# Design review of an antibody Fv against a RidA family protein

The binder covers a mostly helical surface on a RidA family protein from Rhodobacterales, where lysine, arginine and glutamate side chains lie alongside two phenylalanines. All structures and outcomes described here are computed predictions, plausible but untested by experiment.

Target sequence: MVNSIYSKNLPTHENPIPHAAKVNNLIMSSAISGKDKNTGLYSPEKESQIKIAFKYFRELLASCNCSPQDVIKIDMFFQDKNDRTLVNKFWEETYPNINLRPARHSHQSALPKGCIFQITFTALKKD

Starting binder: VH: QVQLQESGPGLVKPSETLSLTCAVSGYSITSNLDWGWIRQPPGKGLEWIGSIDDNGNTEYNPSLKSRVTISVDTSKNQFSLKLSSVTAADTAVYYCAGETLLGVGFSNWGQGTLVTVSS VL: QSVLTQPPSVSAAPGQKVTISCSGSSSNMGGNYVSWYQQLPGTAPKKLIYDNSNRASGIPDRFSGSKSGTSATLGITGLQTGDEADYYCGTSDSSDGIVFGGGTKLEIK

This is the structural model for those sequences.
């Protein structure tokens, strides 16, 4: 049976969707973006937006009783796919061991106005 | 290589304002790091005072919040701490530090400066 | 009195292994990531572990971290006399912001 996960630490979705869903030990997230929770705005600086998205990624994992090490796949969505290298410093801080990194796939996608980057993840929590 | 150095008066009188500056070199203070102040009374443990992010947003230890101001001077590549209405309980070594990019953690620390509150 | 509880001291011989515990609550460690710091005598703290188990840059494999629920552990193997220091855990608390343990003094006999 699916359990929906809502995190108070992340911006509320405009659509009626949870931040993540869980079945047994499998967790899949909805879109995670760099919208400032307090102002509701996206930073005009791309790296600041990406930093905020990674912070929410980590906060949502914690709300799921998981950590980044439980993640198997990360999908990244860019307004401009040329921005995918801007992610690498945040990625390398999150996953410093090259042998313990999840799969990563970058997509170019039409995103909401002001949004340049989104994450979704699939995680399998180890018992 | 990021280097941080605290400066300010080592002696502050009770009821006055403790004022410290952290000079950052080897890294722009307007980059994506958050910056914090931590203190350690002699012989005791670490206490977080507060942090400021690259947008100027601050977060303060609730026990100190009414007395604390942290600010950034981008033209000097510095951030600062003001702690008002000090008492002897505020005597401590004060550290400035850079936070990790994404998480709770203080990766680059200054050497620390002892501030004594005494008449 | 620290929000996070650590033993005041632990001791072991060179070459041995030690663990240092850190206990918190659901409002801090239960929902947040743990960092560990080493403070050598007369120096500033140095980050050892972040995000529960990630070693900071330049930290050798003999340092390890883990978290389970509201409890975290720093492990040190192959103890050297240079490991004699105070060790602090830290995390976020929903009410108190960033909180530290009271510190554990590691003595090498």
């Amino acid at each position: 049976m699916v359990n929906s996960i809502y995190s108070k630490n992340l911006p509320t979705h405009e659509n009626p969707i949870p931040h993540a869903a869980k079945v047994n030990n499998l967790i899949m997230s909805s879109a995670i973006s760099g919208k400032d929770k307090n102002t509701g705005l996206y930073s005009p600086e791309k790296e600041s937006q990406i930093k905020i998205a990674f912070k929410y990624f980590r906060e949502l994992l914690a709300s799921c009783n998981c950590s980044p090490q439980d993640v198997i796949k990360i999908d990244m969505f860019f307004q401009d796919k040329n921005d995918r290298t801007l992610v690498n410093k945040f990625w390398e801080e999150t996953y410093p061991n090259i042998n313990l990194r999840p799969a990563r796939h970058s997509h170019q996608s039409a995103l909401p106005k002001g949004c340049i980057f989104q994450i979704t993840f699939t995680a399998l929590k180890k018992d | 290589q990021v280097q941080l150095q605290e400066s300010g008066p080592g002696l502050v009188k009770p009821s006055e304002t403790l004022s410290l500056t952290c000079a950052v070199s080897g890294y722009s203070i307007t980059s994506n790091l958050d910056w914090g102040w931590i203190r350690q009374p002699p012989g005791k443990g670490l206490e977080w005072i507060g942090s400021i992010d690259d947008n100027g947003n601050t977060e303060y230890n609730p026990s100190l919040k009414s007395r604390v101001t942290i600010s950034v001077d981008t033209s000097k590549n510095q951030f600062s701490l003001k702690l008002s209405s000090v008492t002897a309980a505020d005597t401590a070594v004060y550290y400035c530090a850079g936070e990790t990019l994404l998480g709770v953690g203080f990766s680059n620390w200054g050497q620390g400066t002892l501030v004594t509150v005494s008449s | 009195q620290s929000v996070l509880t650590q033993p005041p001291s632990v001791s072991a011989a060179p070459g041995q292994k030690v663990t240092i515990s850190c206990s918190g609550s659901s409002s801090n460690m239960g929902g947040n990531y743990v960092s560990w710091y080493q403070q050598l005598p007369g120096t500033a703290p140095k980050k050892l572990i972040y995000d529960n188990s990630n070693r900071a840059s330049g930290i050798p494999d003999r340092f390890s971290g883990s978290k389970s629920g509201t409890s975290a552990t720093l492990g040190i193997t192959g103890l050297q006399t240079g490991d004699e220091a105070d060790y602090y855990c830290g995390t976020s608390d929903s009410s108190d912001g960033i909180v530290f343990g009271g510190g554990t003094k590691l003595e090498i006999k």

Numbering runs sequentially along each chain and follows no antibody scheme. At the start, heavy-chain Leu101 and Leu102 in CDR-H3 rest against target Phe90, and heavy-chain Asp34 forms salt bridges with target Lys51 and Lys55. Light-chain Tyr33 and Asp51 both engage target Arg58. Each mutant is compared with the parent sequence, meaning the best design so far.

1. Light-chain Tyr50 to Asn is paired with light-chain Ser53 to Thr. The framework tyrosine lies against target Glu93 and hydrogen-bonds to its backbone, while the CDR-L2 serine grazes target Gln69. Predicted affinity decreases relative to the parent sequence, which is kept. Neither new residue makes a steady contact, and light-chain Asn54 loses target Thr94 and Pro96. Asparagine is probably too short to stand in for the ring.

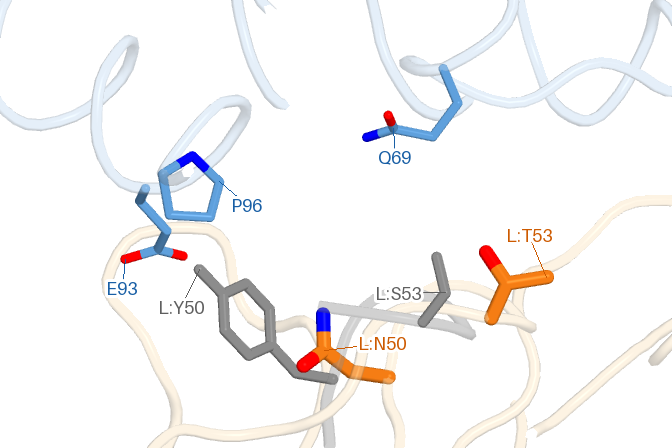
Light-chain Tyr50 to Asn and Ser53 to Thr, with old side chains gray, new ones orange, and target Gln69, Glu93 and Pro96 blue. The close-ups each come from a single predicted structure, whose polar contacts are dashed; the text goes by what most predictions agree on, which may be fewer bonds.

2. The replacements are heavy-chain Asn32 to Ile in CDR-H1 and heavy-chain Gly56 to Ile in CDR-H2. The asparagine hydrogen-bonds to target Glu47, Ser48 and, through its backbone, Lys51; the glycine has no stable contact. The pair seems to enhance predicted affinity and is carried forward. Heavy-chain Ile32 keeps the backbone bond and reaches target Phe90, while Ile56 finds no steady partner. Nonpolar packing may outweigh the lost hydrogen bonds, though neither replacement is tested alone.

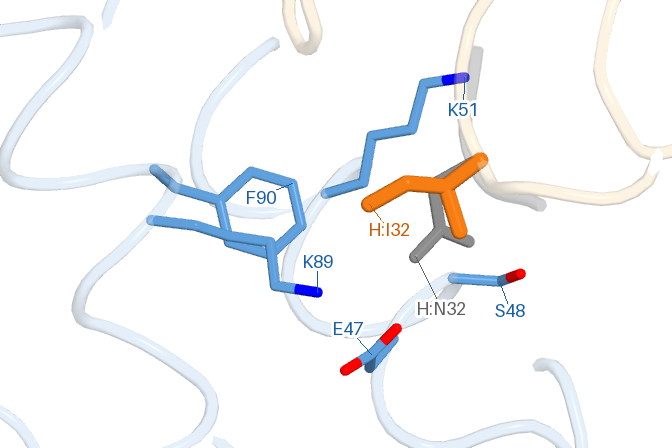
Heavy-chain Asn32 to Ile, with target Glu47, Ser48, Lys51 and Phe90.

3. This mutant combines light-chain Tyr33 to Leu and Tyr50 to Lys. The first tyrosine, in CDR-L1, hydrogen-bonds to the backbone of target Arg58 and covers target Arg58, Ala62, Ser67 and Pro68. The second bonds to the backbone of target Glu93. The modelled effect on binding is strongly negative, and the parent sequence stands. The binder cannot be placed reliably, perhaps because both hydrogen-bonding rings are gone.

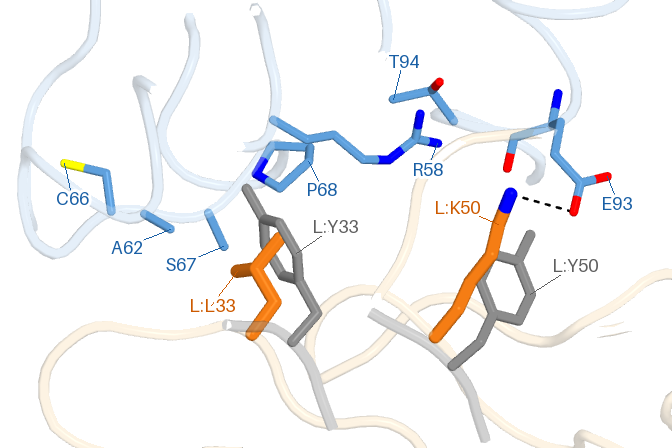
Light-chain Tyr33 to Leu and Tyr50 to Lys, with target Arg58, Ala62, Pro68 and Glu93.

4. Light-chain Tyr33 to Gly comes with light-chain Asn52 to Asp. The tyrosine covers the same patch around target Arg58, and the CDR-L2 asparagine brushes target Ser67. Computed affinity falls sharply against the parent sequence, and the mutant is dropped. No dependable bound arrangement emerges. Glycine offers nothing in place of the ring, a plausible cause, although the added charge may also matter.

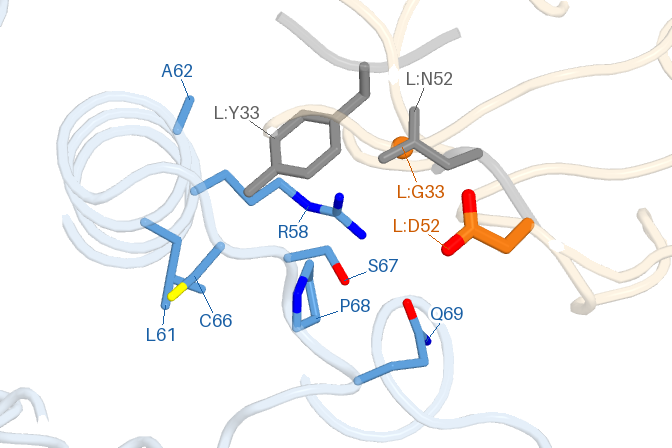
Light-chain Tyr33 to Gly and Asn52 to Asp, with target Arg58, Ala62, Ser67 and Pro68.

5. In CDR-H2, heavy-chain Asp53 to Leu joins Asp54 to Ala. The first aspartate has no steady contact; the second hydrogen-bonds to target Ser48 and forms a salt bridge with target Lys51. Together they seem to enhance modelled affinity, and both enter the parent sequence. The leucine only skims target Lys55, and the alanine target Ser48 and Lys51. Hydrogen bonds appear from heavy-chain Asn57 to target Asp36, the light-chain Gly31 backbone to target Asn9, and light-chain Asn32 to target Glu59. Removing two carboxylates may lower the cost of shedding water, but the local contacts do not explain the gain.

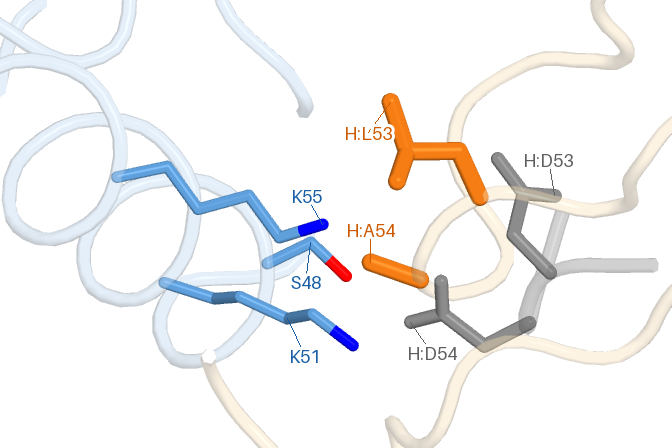
Heavy-chain Asp53 to Leu and Asp54 to Ala, with target Ser48, Lys51 and Lys55.

6. Heavy-chain Leu102 to Ala is paired with light-chain Asn32 to Trp. The leucine nestles among target Phe54, Arg58 and Phe90, and the CDR-L1 asparagine hydrogen-bonds to target Glu59. The predicted effect on binding is strongly negative, so neither is kept. The binder shifts, and the alanine meets target Lys55 instead of the phenylalanines. The tryptophan rests on target Glu59 and Ala62 without the hydrogen bond. A lost hydrophobic anchor probably contributes.

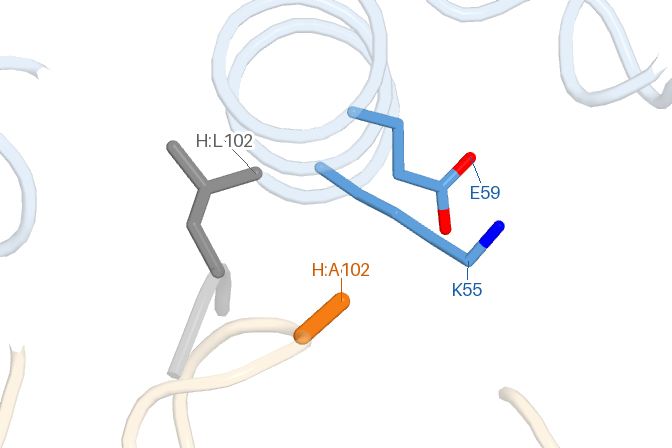
Heavy-chain Leu102 to Ala, with target Lys55 and Glu59 and the old binder overlaid on the new pose.

7. The replacements are heavy-chain Leu101 to Phe and light-chain Asn32 to His. The leucine lies against target Lys89 and Phe90, its backbone bonding to target Lys51 and Glu93; the asparagine bonds to target Glu59. Expected affinity decreases greatly, and the parent sequence is retained. The phenylalanine packs similarly but loses the bond to target Lys51, while the histidine leaves target Glu59 and merely grazes target Asn9 and Ala62. Either lost bond could contribute.

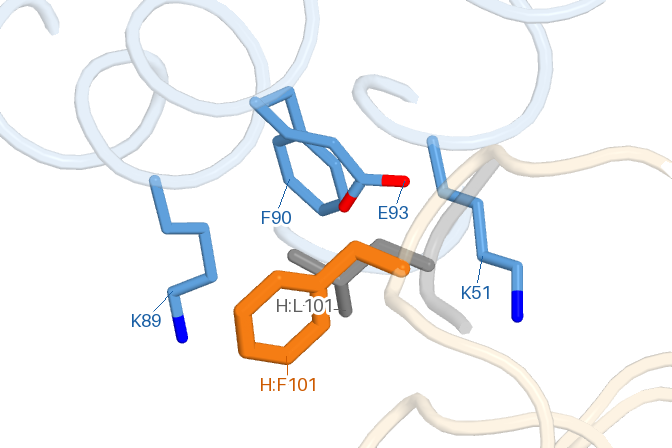
Heavy-chain Leu101 to Phe, with target Lys51, Lys89, Phe90 and Glu93.

8. In CDR-L1, light-chain Ser27 to Pro joins Tyr33 to Trp. The serine brushes target Asn9, and the tyrosine now contacts target Arg58 and Ala62. The pair seems to diminish predicted affinity severely and is set aside. The proline still brushes target Asn9, while the tryptophan keeps the tyrosine's contacts and adds target Ser67 and Pro68. These contacts do not account for the loss.

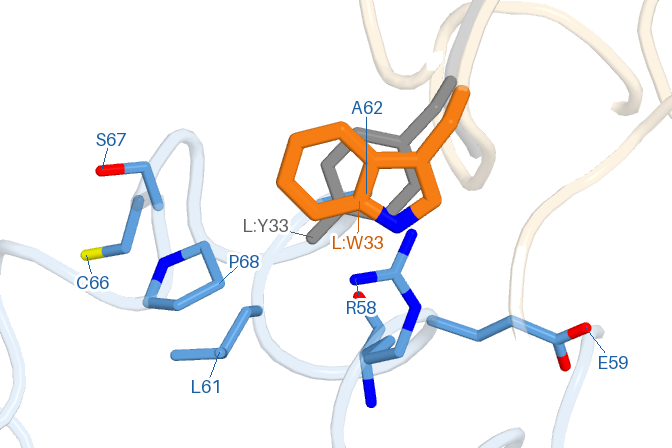
Light-chain Tyr33 to Trp, with target Arg58, Ala62, Ser67 and Pro68.

9. This mutant combines heavy-chain Ile32 to Trp and Ile56 to Thr. In the current parent sequence, the first isoleucine touches target Glu47 and Phe90, and the second target Ser48 and Ile52. The computed effect on binding is strongly negative, and both isoleucines stay. The tryptophan retains only its backbone bond to target Lys51, and the threonine skims target Ser43, Glu45 and Ser48. Poorer packing at both sites is the likely reason.

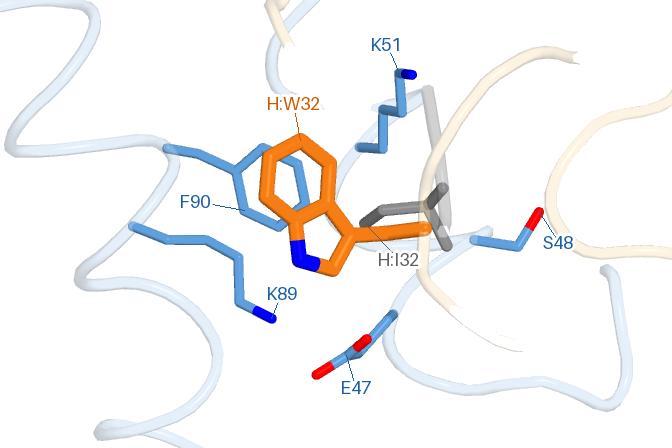
Heavy-chain Ile32 to Trp, with target Glu47, Lys51 and Phe90.

10. Heavy-chain Ile32 to Tyr comes with light-chain Ser94 to Asn. The isoleucine touches target Glu47 and Phe90, and the CDR-L3 serine sits against target Lys8 and Asn9. Predicted affinity drops steeply, leaving the parent sequence in place. The tyrosine holds only the backbone bond to target Lys51, and the asparagine scarcely meets the serine's partners. As with tryptophan, an aromatic ring may fit poorly where isoleucine reaches target Phe90.

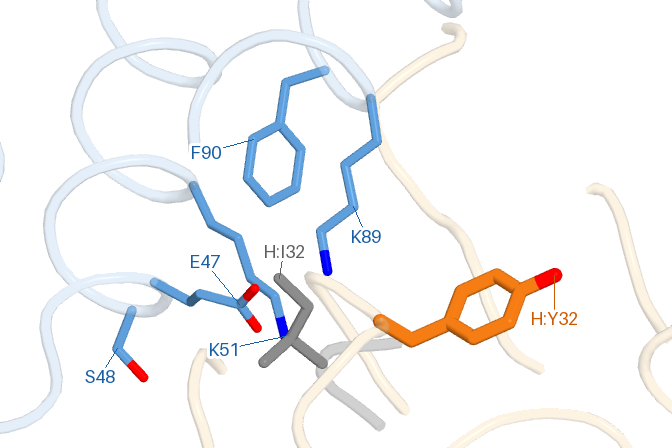
Heavy-chain Ile32 to Tyr, with target Glu47, Lys51 and Phe90.

11. The replacements are heavy-chain Asp34 to Ser and Asn57 to Lys. The CDR-H1 aspartate bridges target Lys51 and Lys55, and the CDR-H2 asparagine hydrogen-bonds to target Asp36. They seem to diminish modelled affinity greatly and are discarded. The serine has no stable partner, and the lysine lies against target Asp36 without a salt bridge. The binder shifts, losing contacts with target Phe54, Lys89 and Phe90, which suggests that the aspartate's charge helps position it.

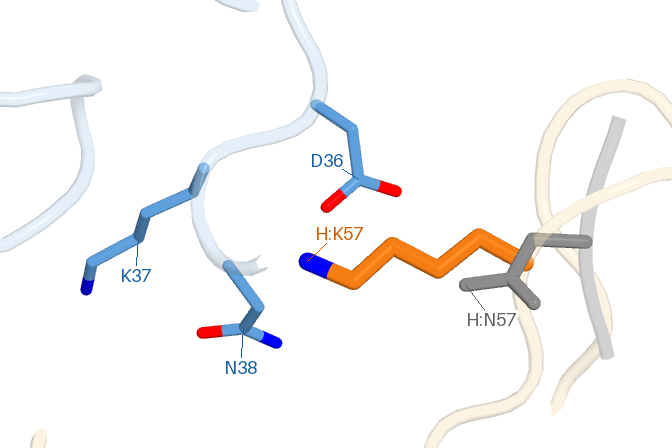
Heavy-chain Asn57 to Lys, with target Asp36, Lys37 and Asn38.

12. Heavy-chain Leu53 to Tyr is paired with light-chain Ser94 to Gln. The leucine grazes target Lys55, and the serine contacts target Lys8 and Asn9. The predicted effect on binding is positive, and this mutant becomes the parent sequence. The tyrosine settles against target Ser48 and Lys51, while the glutamine touches target Lys8 and hydrogen-bonds to target Asn9. Longer reach may help at both sites, though their shares cannot be separated.

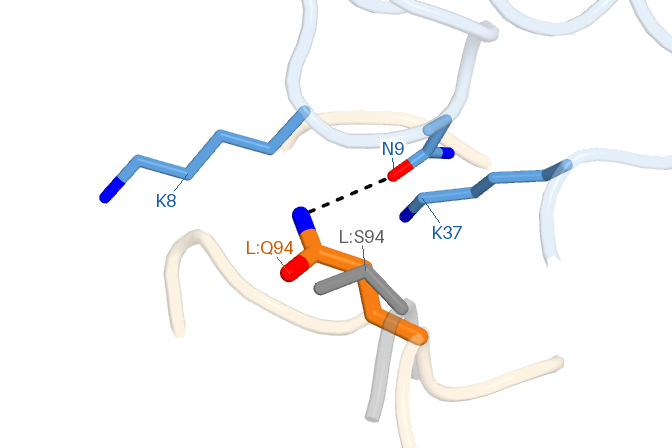
Light-chain Ser94 to Gln, with target Lys8, Asn9 and Lys37.

13. This mutant combines heavy-chain Leu102 to Phe and light-chain Asn32 to Tyr. The leucine sits among target Phe54, Arg58 and Phe90, and the asparagine bonds to target Glu59. Computed affinity falls far below that of the parent sequence, which is kept. The binder's placement is too uncertain to assign contacts. Either ring may be too bulky for its site.

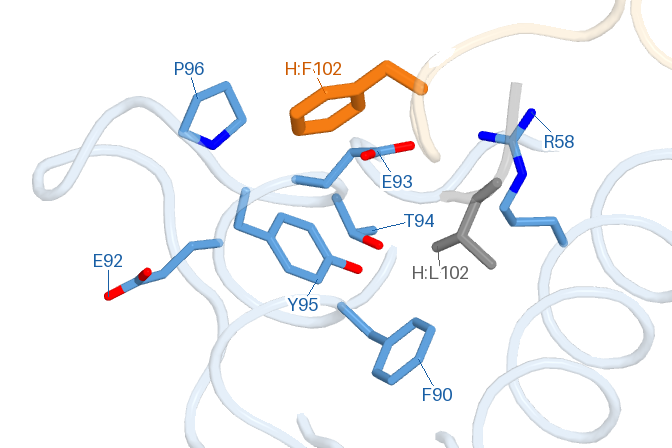
Heavy-chain Leu102 to Phe, overlaid on the earlier design's pose, with target Arg58, Phe90 and Glu93.

14. Heavy-chain Leu33 to Glu joins heavy-chain Tyr53 to His. The CDR-H1 leucine brushes target Lys51, and the tyrosine rests on target Ser48 and Lys51. The pair seems to diminish expected affinity sharply and is not adopted. The glutamate only grazes target Lys51, the histidine has no steady contact, and CDR-H3 loses hydrogen bonds to target Glu93. An unpaired charge and lost ring packing are both plausible costs.

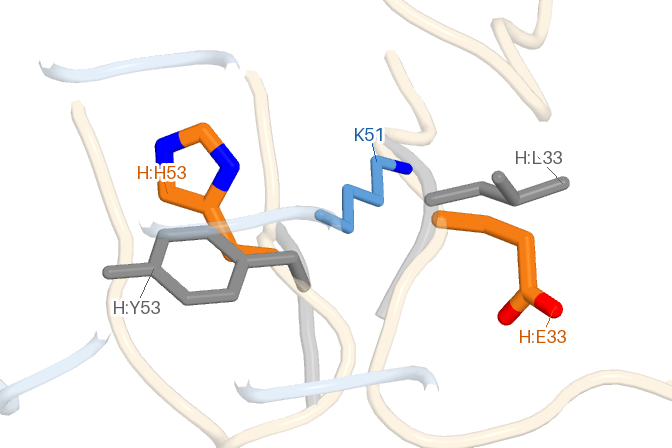
Heavy-chain Leu33 to Glu and Tyr53 to His, with target Lys51 and the old binder overlaid on the new pose.

15. The replacements are heavy-chain Thr100 to Ser and light-chain Asn32 to His. The CDR-H3 threonine hydrogen-bonds to target Glu93, and the asparagine to target Glu59. The modelled effect on binding is strongly negative, so the parent sequence stands. The serine hardly reaches target Glu93, and the histidine bonds to target Asn9 instead. That new bond apparently cannot make up for those lost to the two glutamates.

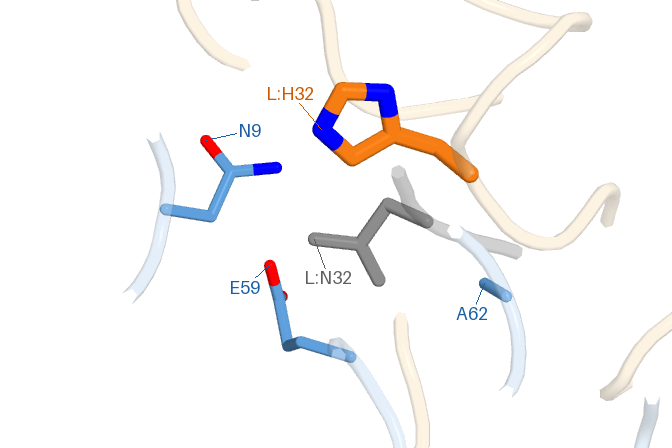
Light-chain Asn32 to His, with target Asn9, Glu59 and Ala62.

16. Heavy-chain Asn57 to Leu comes with light-chain Asp51 to Glu. The asparagine now skims target Ser48, and the CDR-L2 aspartate forms a salt bridge with target Arg58. Predicted affinity decreases greatly, and neither is kept. The glutamate preserves the bridge, and the leucine meets target Asp36 and Ile52. However, heavy-chain Asp34 loses its bridge to target Lys55, and heavy-chain Ile32 its backbone bond to target Lys51. Accommodating the new side chains may disturb these contacts.

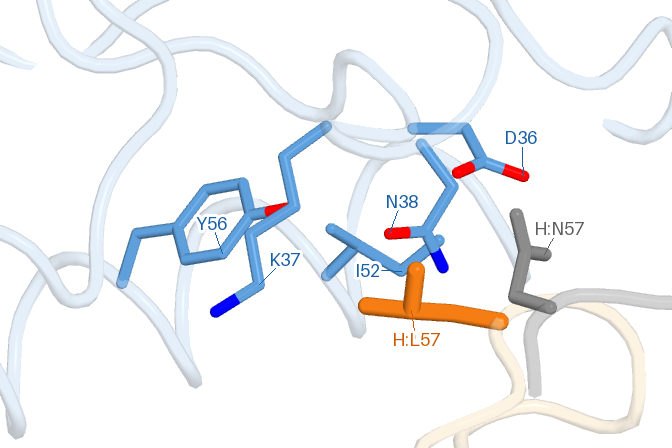
Heavy-chain Asn57 to Leu, with target Asp36 and Ile52 and the old binder overlaid on the new pose.

The best design is mutant 12, predicted to bind far better than the start. It carries heavy-chain Asn32 to Ile, Asp53 to Tyr, Asp54 to Ala and Gly56 to Ile, with light-chain Ser94 to Gln, and its interface is modelled with confidence.

Final binder: VH: QVQLQESGPGLVKPSETLSLTCAVSGYSITSILDWGWIRQPPGKGLEWIGSIYANINTEYNPSLKSRVTISVDTSKNQFSLKLSSVTAADTAVYYCAGETLLGVGFSNWGQGTLVTVSS VL: QSVLTQPPSVSAAPGQKVTISCSGSSSNMGGNYVSWYQQLPGTAPKKLIYDNSNRASGIPDRFSGSKSGTSATLGITGLQTGDEADYYCGTSDQSDGIVFGGGTKLEIK

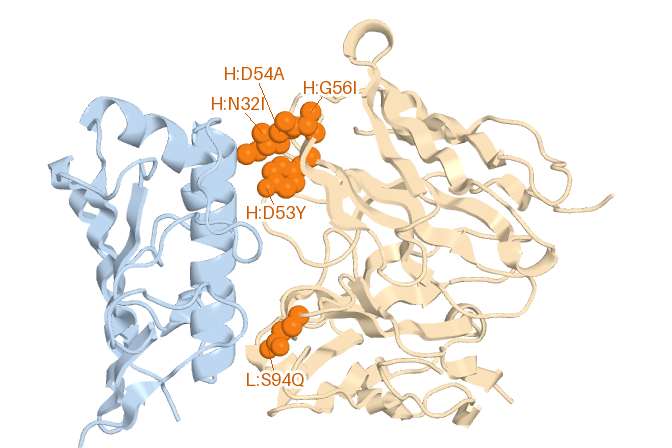
The final complex, with the target pale blue, the binder pale orange and side chains that differ from the start as orange spheres.

On the heavy chain, the predictions favor medium-sized aliphatic side chains around target Phe90, supplied by Ile32, Leu101 and Leu102. They also favor heavy-chain Asp34 to pair with target Lys51 and Lys55, heavy-chain Thr100 to bond to target Glu93, and uncharged residues at heavy-chain positions 53 and 54, with tyrosine at the first. On the light chain, they favor Tyr33 and Asp51 at target Arg58, Asn32 at target Glu59, and Gln94 at target Asn9.

The predictions disfavor aromatic rings at heavy-chain positions 32, 101 and 102 or light-chain position 32. They also disfavor shrinking heavy-chain Leu102, removing the charge of heavy-chain Asp34, or replacing light-chain Tyr33 or Tyr50. Every mutant carries two replacements, so each preference at a single position remains an inference.